Fitting a nanobody to the strands of a cupin domain

How do you grip a stretch of protein that is partly greasy, partly charged, and lined with backbone groups already content to bond with water? That was the problem posed by this site, formed mostly of strands, on a cupin domain-containing protein. Every polar group that a binder covered would need a new partner, and every side chain would need room.

The target's sequence was: MSDENTGSTGEVQLDNGVFRVTKWTIEPDGVIPMHKHEYEYVVVPMVTDTMVVQNSDGTQINAELEAGVSYTRAAGAEHEVSNPGGSAAVVFVEIERL

The starting nanobody was: EVQLVESGGGLVQPGGSLRLSCAASGYTISTLTMGWYRQAPGKGREFVAAIGSRGRTNYADSVKGRFTISRDNSKNTVYLQMNSLRAEDTAVYYCAAHDWRDDKNVYWGQGTQVTVSS

Predicted starting complex, target first:
């Protein structure tokens, strides 16, 4: 998902009907606006940095990414992800299991 | 099992200060995002502040410049320093711990009352 004034870019690298792989870049002060994940997915951080996750239930989490240290998320997550006050872009790859 | 116990709440006049503490047991908080939330009577729970495992902080706009979240991993404790308190800060304040790598692990304290009244 990309919006010209969000400061984030999603590049679909692969979609073969089983997996969809998207590389996300969130520039300093950028945001991936509120969205809901229909599928479970793996996150592969490409950098060691912090991103802020604002969940639809009102919780807010500082995700302390470590480059190359992957984790999973269940389907149904609904959140906004941002890089407020960052000095560099936050970059990660999402792998959805369709 | 993780248990979170808040303390430090009370009655304070506008412009005053309070320091909340959240002591964790049953798990080491060093890898967790710790946060403070509040719920005023008749309102939904609202985010106040969060601090990541590497110490980066975030605040709700309504409290920026007045509240400071901090953590002391050696004491397994997180704090909220609240300055320049206002009537609208009156709420039950909850500590929360979240393992951001597993969105099913959110732990909540039982809350401590903060009342700002003249």
């Amino acid at each position: 998902m990309s919006d010209e004034n969000t400061g984030s870019t999603g590049e679909v690298q692969l979609d073969n009907g089983v997996f969809r792989v998207t590389k996300w870049t969130i520039e300093p002060d950028g945001v991936i606006p509120m969205h809901k994940h229909e599928y479970e997915y793996v996150v592969v951080p490409m950098v060691t940095d912090t991103m802020v996750v604002q969940n639809s239930d009102g919780t807010q989490i500082n995700a302390e990414l470590e480059a190359g240290v992957s984790y999973t998320r269940a389907a149904g997550a609904e959140h906004e992800v941002s890089n407020p006050g960052g000095s560099a872009a936050v970059v990660f790859v999402e792998i959805e299991r369709l | 099992e993780v248990q979170l116990v808040e303390s430090g709440g009370g009655l304070v006049q506008p412009g005053g200060s309070l320091r909340l503490s959240c002591a964790a047991s049953g798990y080491t908080i060093s890898t967790l995002t710790m946060g403070w939330y509040r719920q005023a009577p008749g309102k939904g729970r609202e985010f106040v502040a969060a601090i990541g495992s590497r110490g980066r902080t975030n605040y709700a706009d309504s409290v920026k410049g007045r509240f400071t979240i901090s953590r002391d991993n050696s004491k397994n404790t997180v704090y909220l320093q609240m300055n320049s308190l206002r009537a609208e800060d009156t709420a039950v304040y909850y500590c929360a711990a979240h393992d951001w790598r597993d969105d099913k692990n959110v732990y909540w304290g039982q809350g401590t009352q903060v009342t700002v009244s003249s």

All structures and outcomes here came from prediction, not measurement, and real binding may differ. Numbering ran sequentially along each chain, not by an antibody scheme. Each round made substitutions in the binder and compared the result with the running best, initially the starting design.

We begin in CDR3, the third binding loop, with Trp100→Val and Asp102→Gln. The tryptophan lay against the target's Ile61, Ala63, Glu64, Leu65 and Tyr71, with its backbone hydrogen-bonded to Arg73, which the aspartate only grazed. Predicted binding worsened, and no reliable complex emerged. Valine probably could not cover the same surface, though the two changes were not separated.

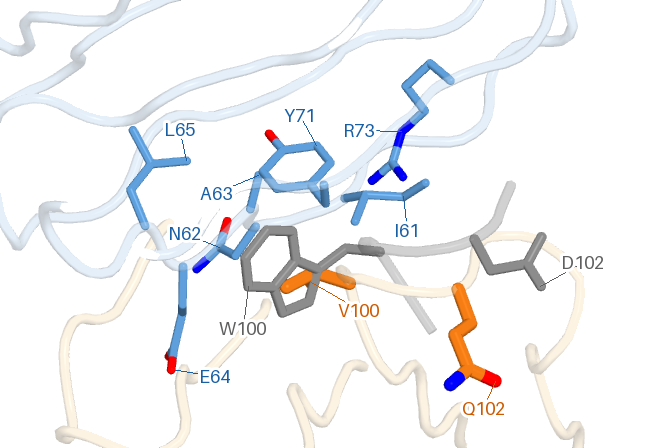
Trp100→Val and Asp102→Gln by target Ile61, Tyr71 and Arg73, with old side chains gray, new ones orange and target residues blue. These views use one predicted model apiece and draw its polar contacts as dashes; the discussion ignores those that don't recur across predictions.

Round two made Ala50→Pro and Asn58→Trp in CDR2. The alanine brushed the target's Gln60 and Asn62, and the asparagine hydrogen-bonded to Asn62. The variant was predicted to underperform the running best. Its placement was uncertain; proline may have distorted the binder's strand, or tryptophan crowded a polar contact.

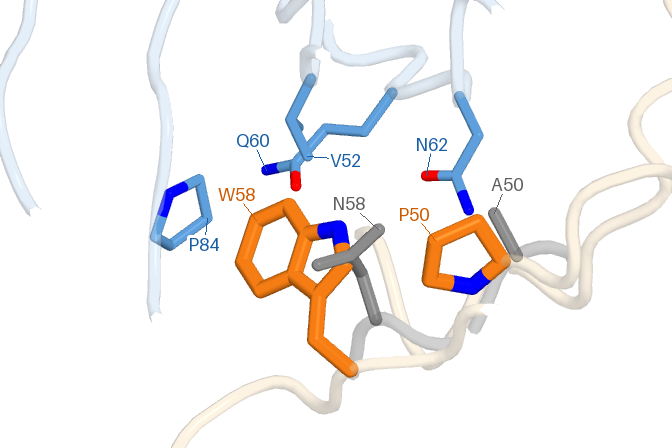
Ala50→Pro and Asn58→Trp near target Gln60 and Asn62.

Next came Arg56→His and Trp100→Gly. This CDR2 arginine made a salt bridge to the target's Asp49, rested on Thr50, and hydrogen-bonded to Thr50, Asn62 and Pro84. With both substitutions, the nanobody became a weaker predicted binder, without a convincing docked position. Losing the tryptophan's broad face was again a plausible cause, leaving the histidine's effect unknown.

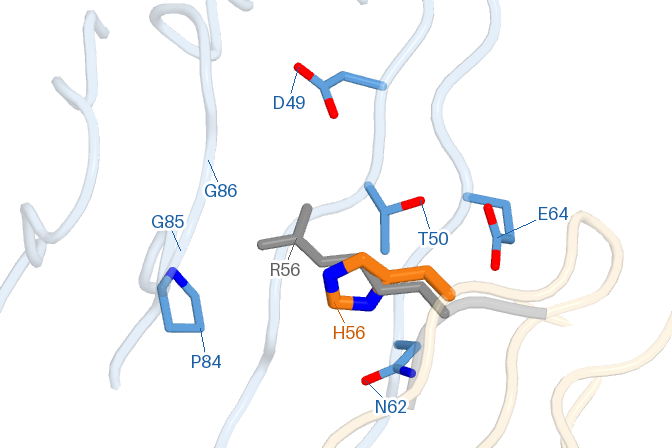
Arg56→His near target Asp49, Thr50 and Pro84.

Ser53→Tyr changed a CDR2 residue that hardly reached the target's Glu64. The computed verdict on binding was steady. Tyrosine leaned on Glu64 and made a backbone hydrogen bond to it, while the binder's Arg101 lost its contact with the target's Tyr71. Gain and loss may have cancelled, and the serine stayed.

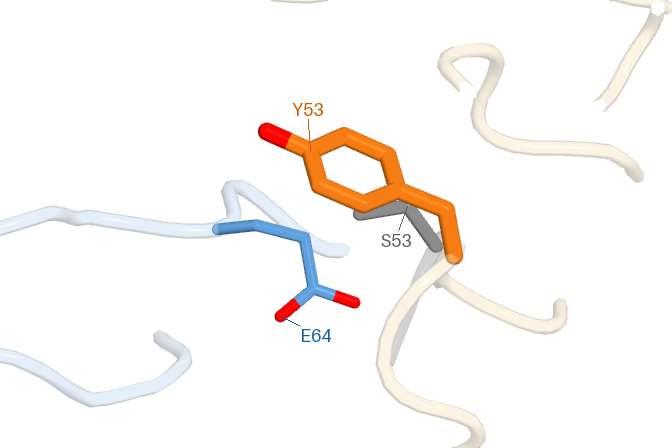
Ser53→Tyr beside target Glu64.

Round five made Arg101→Ser, at the CDR3 residue resting on the target's Tyr71. The complex was expected to be less stable, and its arrangement became uncertain. Arginine's long chain and flat, charged tip suit an aromatic ring, and serine was presumably too short to stand in.

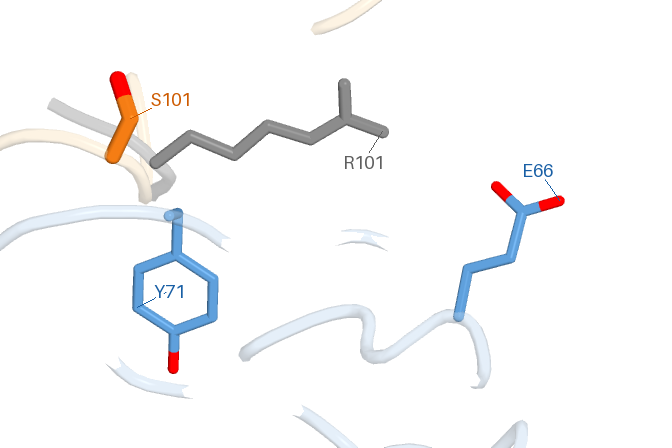
Arg101→Ser near target Glu66 and Tyr71.

Lys104→Leu altered a CDR3 residue with no lasting target contact. Predicted binding held. Leucine found no partner either, suggesting that a greasy side chain offered nothing at this distance, and lysine was retained.

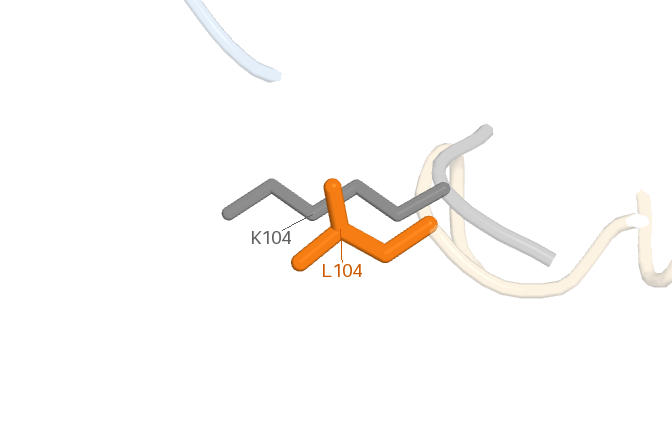
Lys104→Leu, with no target residue close enough to draw.

Round seven paired Gly52→Phe in CDR2 with His98→Pro in CDR3. The glycine skimmed the target's Asn62 and Glu64, and the histidine sat against Ile61. In the modelling, the pair fell short of the running best and yielded no dependable complex. The phenyl ring may have lacked room, or proline may have bent CDR3.

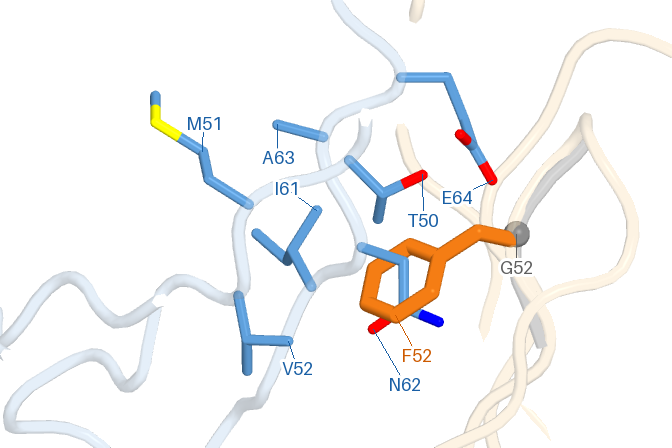
Gly52→Phe, with the variant laid onto the earlier design's pose, near target Thr50, Asn62 and Glu64.

Thr33→Val took us to CDR1, where threonine touched the target's Ile61 and hydrogen-bonded to the backbone of Asn62. This made for a weaker predicted binder, with no clear placement. Valine has nearly threonine's shape, with a methyl replacing the hydroxyl, so the likely cost was a target backbone group left without its partner.

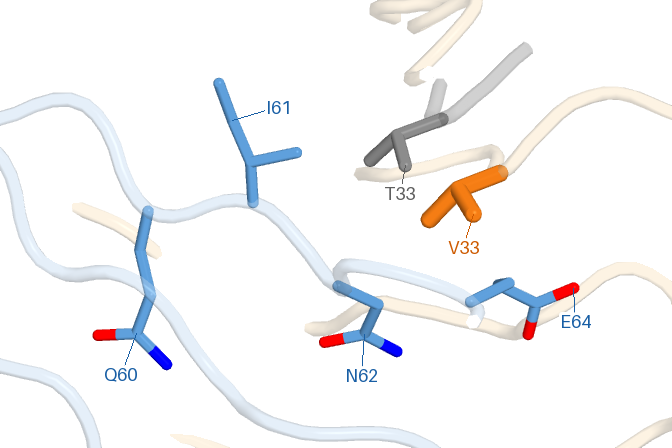
Thr33→Val by target Ile61 and Asn62.

Then came Arg54→Gln in CDR2. The arginine lay along the target's Glu64, formed salt bridges with Glu64 and Glu66, and hydrogen-bonded to the backbone of Leu65. The computed verdict was worse binding, with no trustworthy pose. Glutamine can hydrogen-bond, but this acidic patch apparently called for arginine's charge and reach.

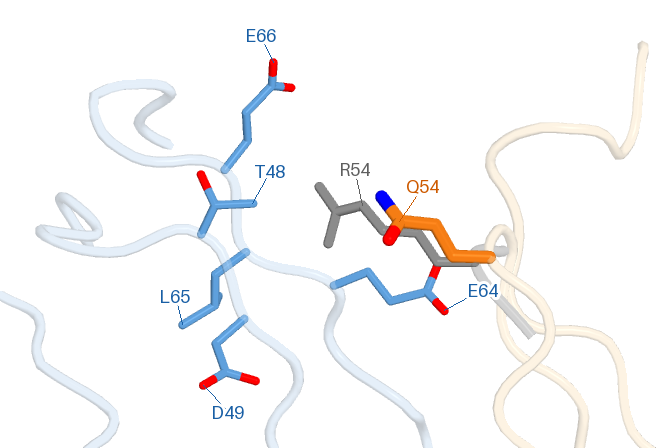
Arg54→Gln near target Glu64, Leu65 and Glu66.

Round ten combined Thr28→Ser, at a CDR1 position with no regular target contact, and His98→Glu, at the residue against the target's Ile61. The modelled complex was less stable and could not be placed with confidence. Burying a carboxylate against isoleucine seemed the likelier problem, though it was not tested alone.

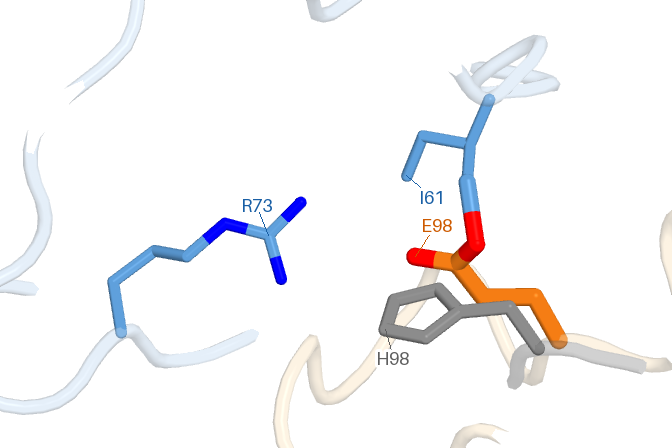
His98→Glu near target Ile61 and Arg73.

Ser53→Pro and Arg56→Ser followed, changing the serine at the fringe of the target's Glu64 and the arginine that reached Asp49, Thr50, Asn62 and Pro84. Predicted binding improved, and this became the running best. Both new residues nestled against Glu64, and Ser56 hydrogen-bonded to Asn62 and Glu64 through side chain and backbone. The binder's Gly55 gained a backbone bond to Glu64, its Asn58 switched from Asn62 to Gln60, and its Val106 met the target's Thr59. A stiffer, less bulky CDR2 may have fitted the strand well enough to outweigh the lost salt bridge, but neither substitution could claim that alone.

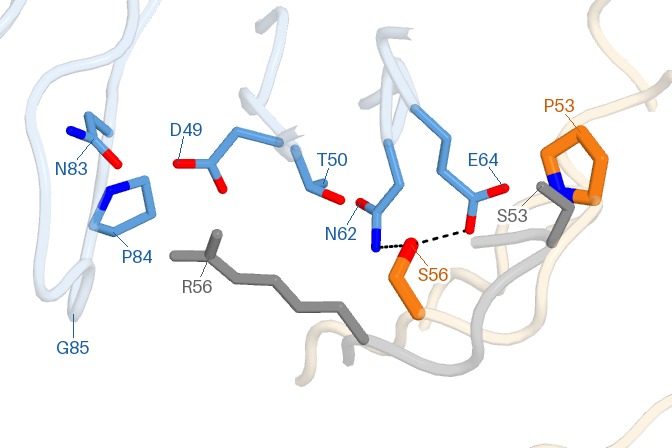
Ser53→Pro and Arg56→Ser near target Asp49, Thr50, Asn62 and Glu64.

On that design, round twelve made Thr33→Asn and Asn58→Ser. The threonine had contacted the target's Ile61 and Asn62 backbone, and the asparagine had bonded to Gln60. The pair was predicted to outperform the running best and was carried forward. Asn33 kept the backbone bond and lay against both Ile61 and Asn62, while Ser58 bonded to Gln60 and Asn62, although the binder's Pro53 slipped off Glu64. Together, these small polar groups seemed to match the strand more fully.

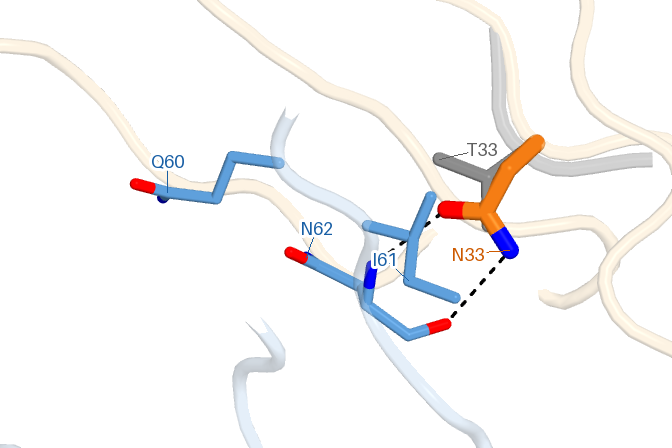
Thr33→Asn by target Gln60, Ile61 and Asn62.

Next were Asn33→Leu, at that partner of the target's Ile61 and Asn62, and Val106→Gln, at a CDR3 residue now only brushing Thr59. The nanobody became a far weaker predicted binder, lacking any secure pose. Like valine earlier, leucine could not supply the side-chain hydrogen bond at position 33, a likely explanation, though glutamine may have contributed.

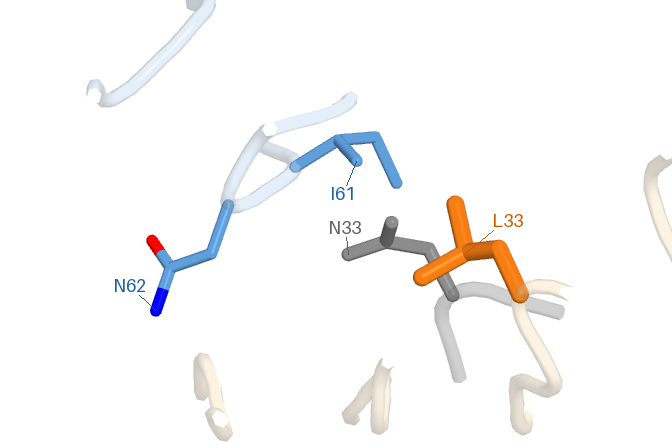
Asn33→Leu by target Ile61 and Asn62.

Round fourteen made Gly52→Asn by itself, where the glycine lightly touched the target's Asn62 and Glu64. The computed verdict was far worse binding, and no credible complex formed. Even a modest side chain may have crowded the strand or disturbed the shape of CDR2.

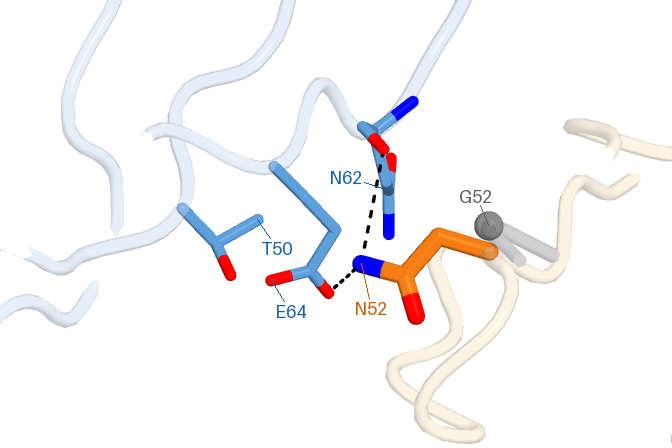
Gly52→Asn near target Thr50, Asn62 and Glu64.

Ser56→Arg and Lys104→Gly changed the serine bonded to the target's Asn62 and Glu64, along with the unengaged lysine. The complex was expected to be far less stable. Arginine reached the target's Thr50 and Pro84 and kept a backbone bond to Asn62, but gave up the Glu64 bonds without recovering the Asp49 salt bridge. Gly104 just grazed the target's Arg73. The binder's Pro53 regained Glu64, but its Arg54 lost a bond to that residue's backbone, and its Asp103 lost a salt bridge to Arg73. Both loops had probably been disturbed.

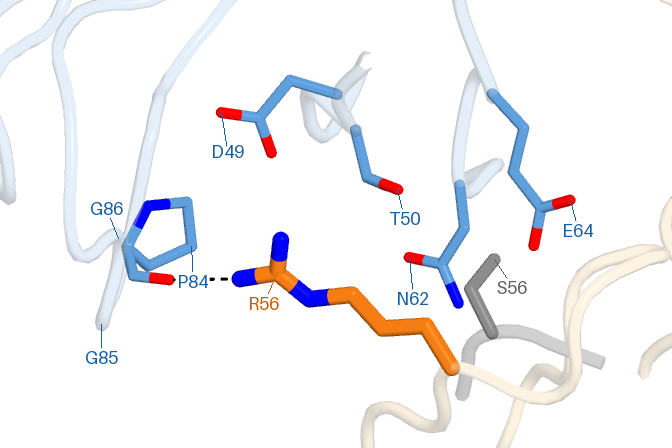
Ser56→Arg near target Thr50, Asn62, Glu64 and Pro84.

Gly52→Leu returned to the glycine beside the target's Asn62 and Glu64. Predicted binding worsened greatly, leaving the pose unresolved. Since polar and greasy replacements had both fared poorly, space or backbone geometry seemed to matter more than polarity.

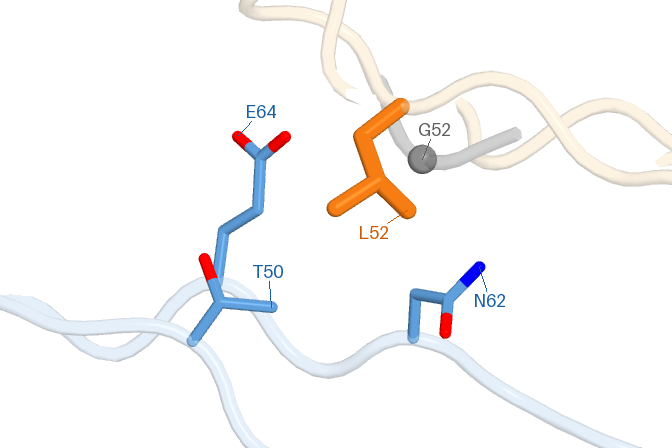
Gly52→Leu near target Thr50, Asn62 and Glu64.

Round seventeen made Val106→Asp, replacing the valine at the margin of the target's Thr59. The variant was computed to outperform the running best and took its place. Aspartate made no persistent target contact. Over in CDR2, Pro53 settled on the target's Glu64 again, Arg54 bonded to the backbone of Asp49, and Ser56 shifted its packing from Glu64 to Thr50. The local contacts did not explain the gain, which may have been indirect.

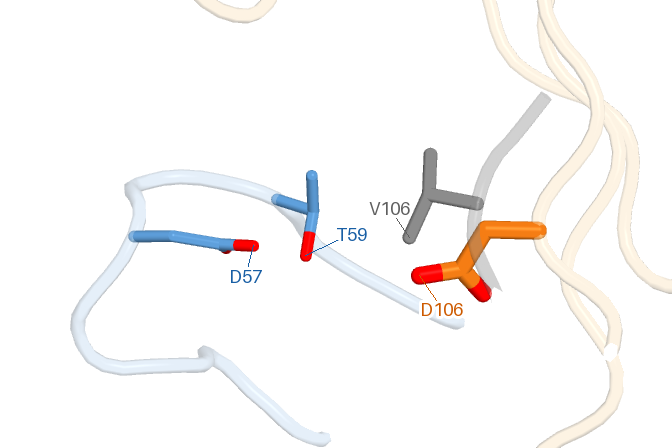
Val106→Asp near target Asp57 and Thr59.

Gly52→Asn was then paired with Ser56→Thr. The glycine bordered the target's Asn62 and Glu64, while the serine bonded to both and touched Thr50. The result was a weaker predicted binder, and it was set aside. This time Asn52 found a place, against the target's Asn62, bonding to its backbone and to Thr50, and the binder's Trp100 gained a bond to the Glu64 backbone. But Thr56 kept only a backbone bond to Asn62, and the binder's Gly55 let go of Glu64. Asparagine could apparently be accommodated, though here at the expense of the loop's existing bonds.

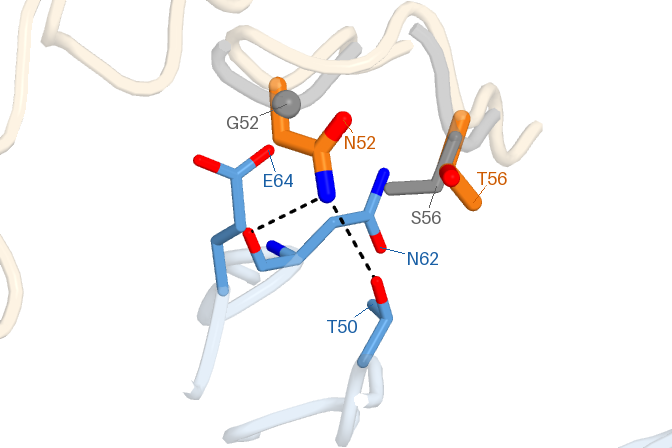
Gly52→Asn and Ser56→Thr near target Thr50, Asn62 and Glu64.

The best design overall came from round seventeen and carried Thr33→Asn, Ser53→Pro, Arg56→Ser, Asn58→Ser and Val106→Asp. It was predicted to bind far better than the start, with a confidently modelled interface.

Its sequence was: EVQLVESGGGLVQPGGSLRLSCAASGYTISTLNMGWYRQAPGKGREFVAAIGPRGSTSYADSVKGRFTISRDNSKNTVYLQMNSLRAEDTAVYYCAAHDWRDDKNDYWGQGTQVTVSS

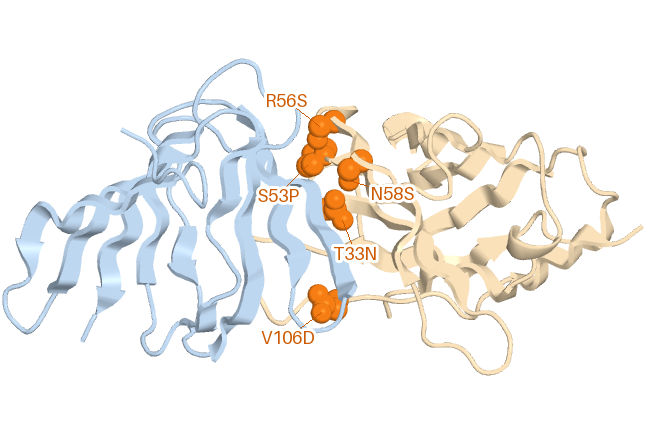
The final complex, with target pale blue, binder pale orange, and side chains that differ from the start as orange spheres.

So what did this target want? The predictions favored close pairing with its strand from Thr59 to Leu65. On the binder, that meant a hydrogen-bonding side chain at 33 for the Asn62 backbone, glycine at 52, and Arg54 facing the target's Glu64 and Glu66. Small polar serines at 56 and 58, together with Pro53, were also favored, though these arrived in paired substitutions.

The predictions also favored keeping the binder's Trp100 and His98 over the target's Ile61, Arg101 on Tyr71, and Asp103 opposite Arg73. The framework's Tyr37, Phe47 and Trp108 covered the target's Thr59 and Gln60 but were never varied. Aspartate was preferred at binder position 106, for unclear reasons. The changes to avoid, by these predictions, were a purely greasy residue at 33, any added bulk at 52, loss of the arginine at 54 or 101, and probably a smaller side chain at 100.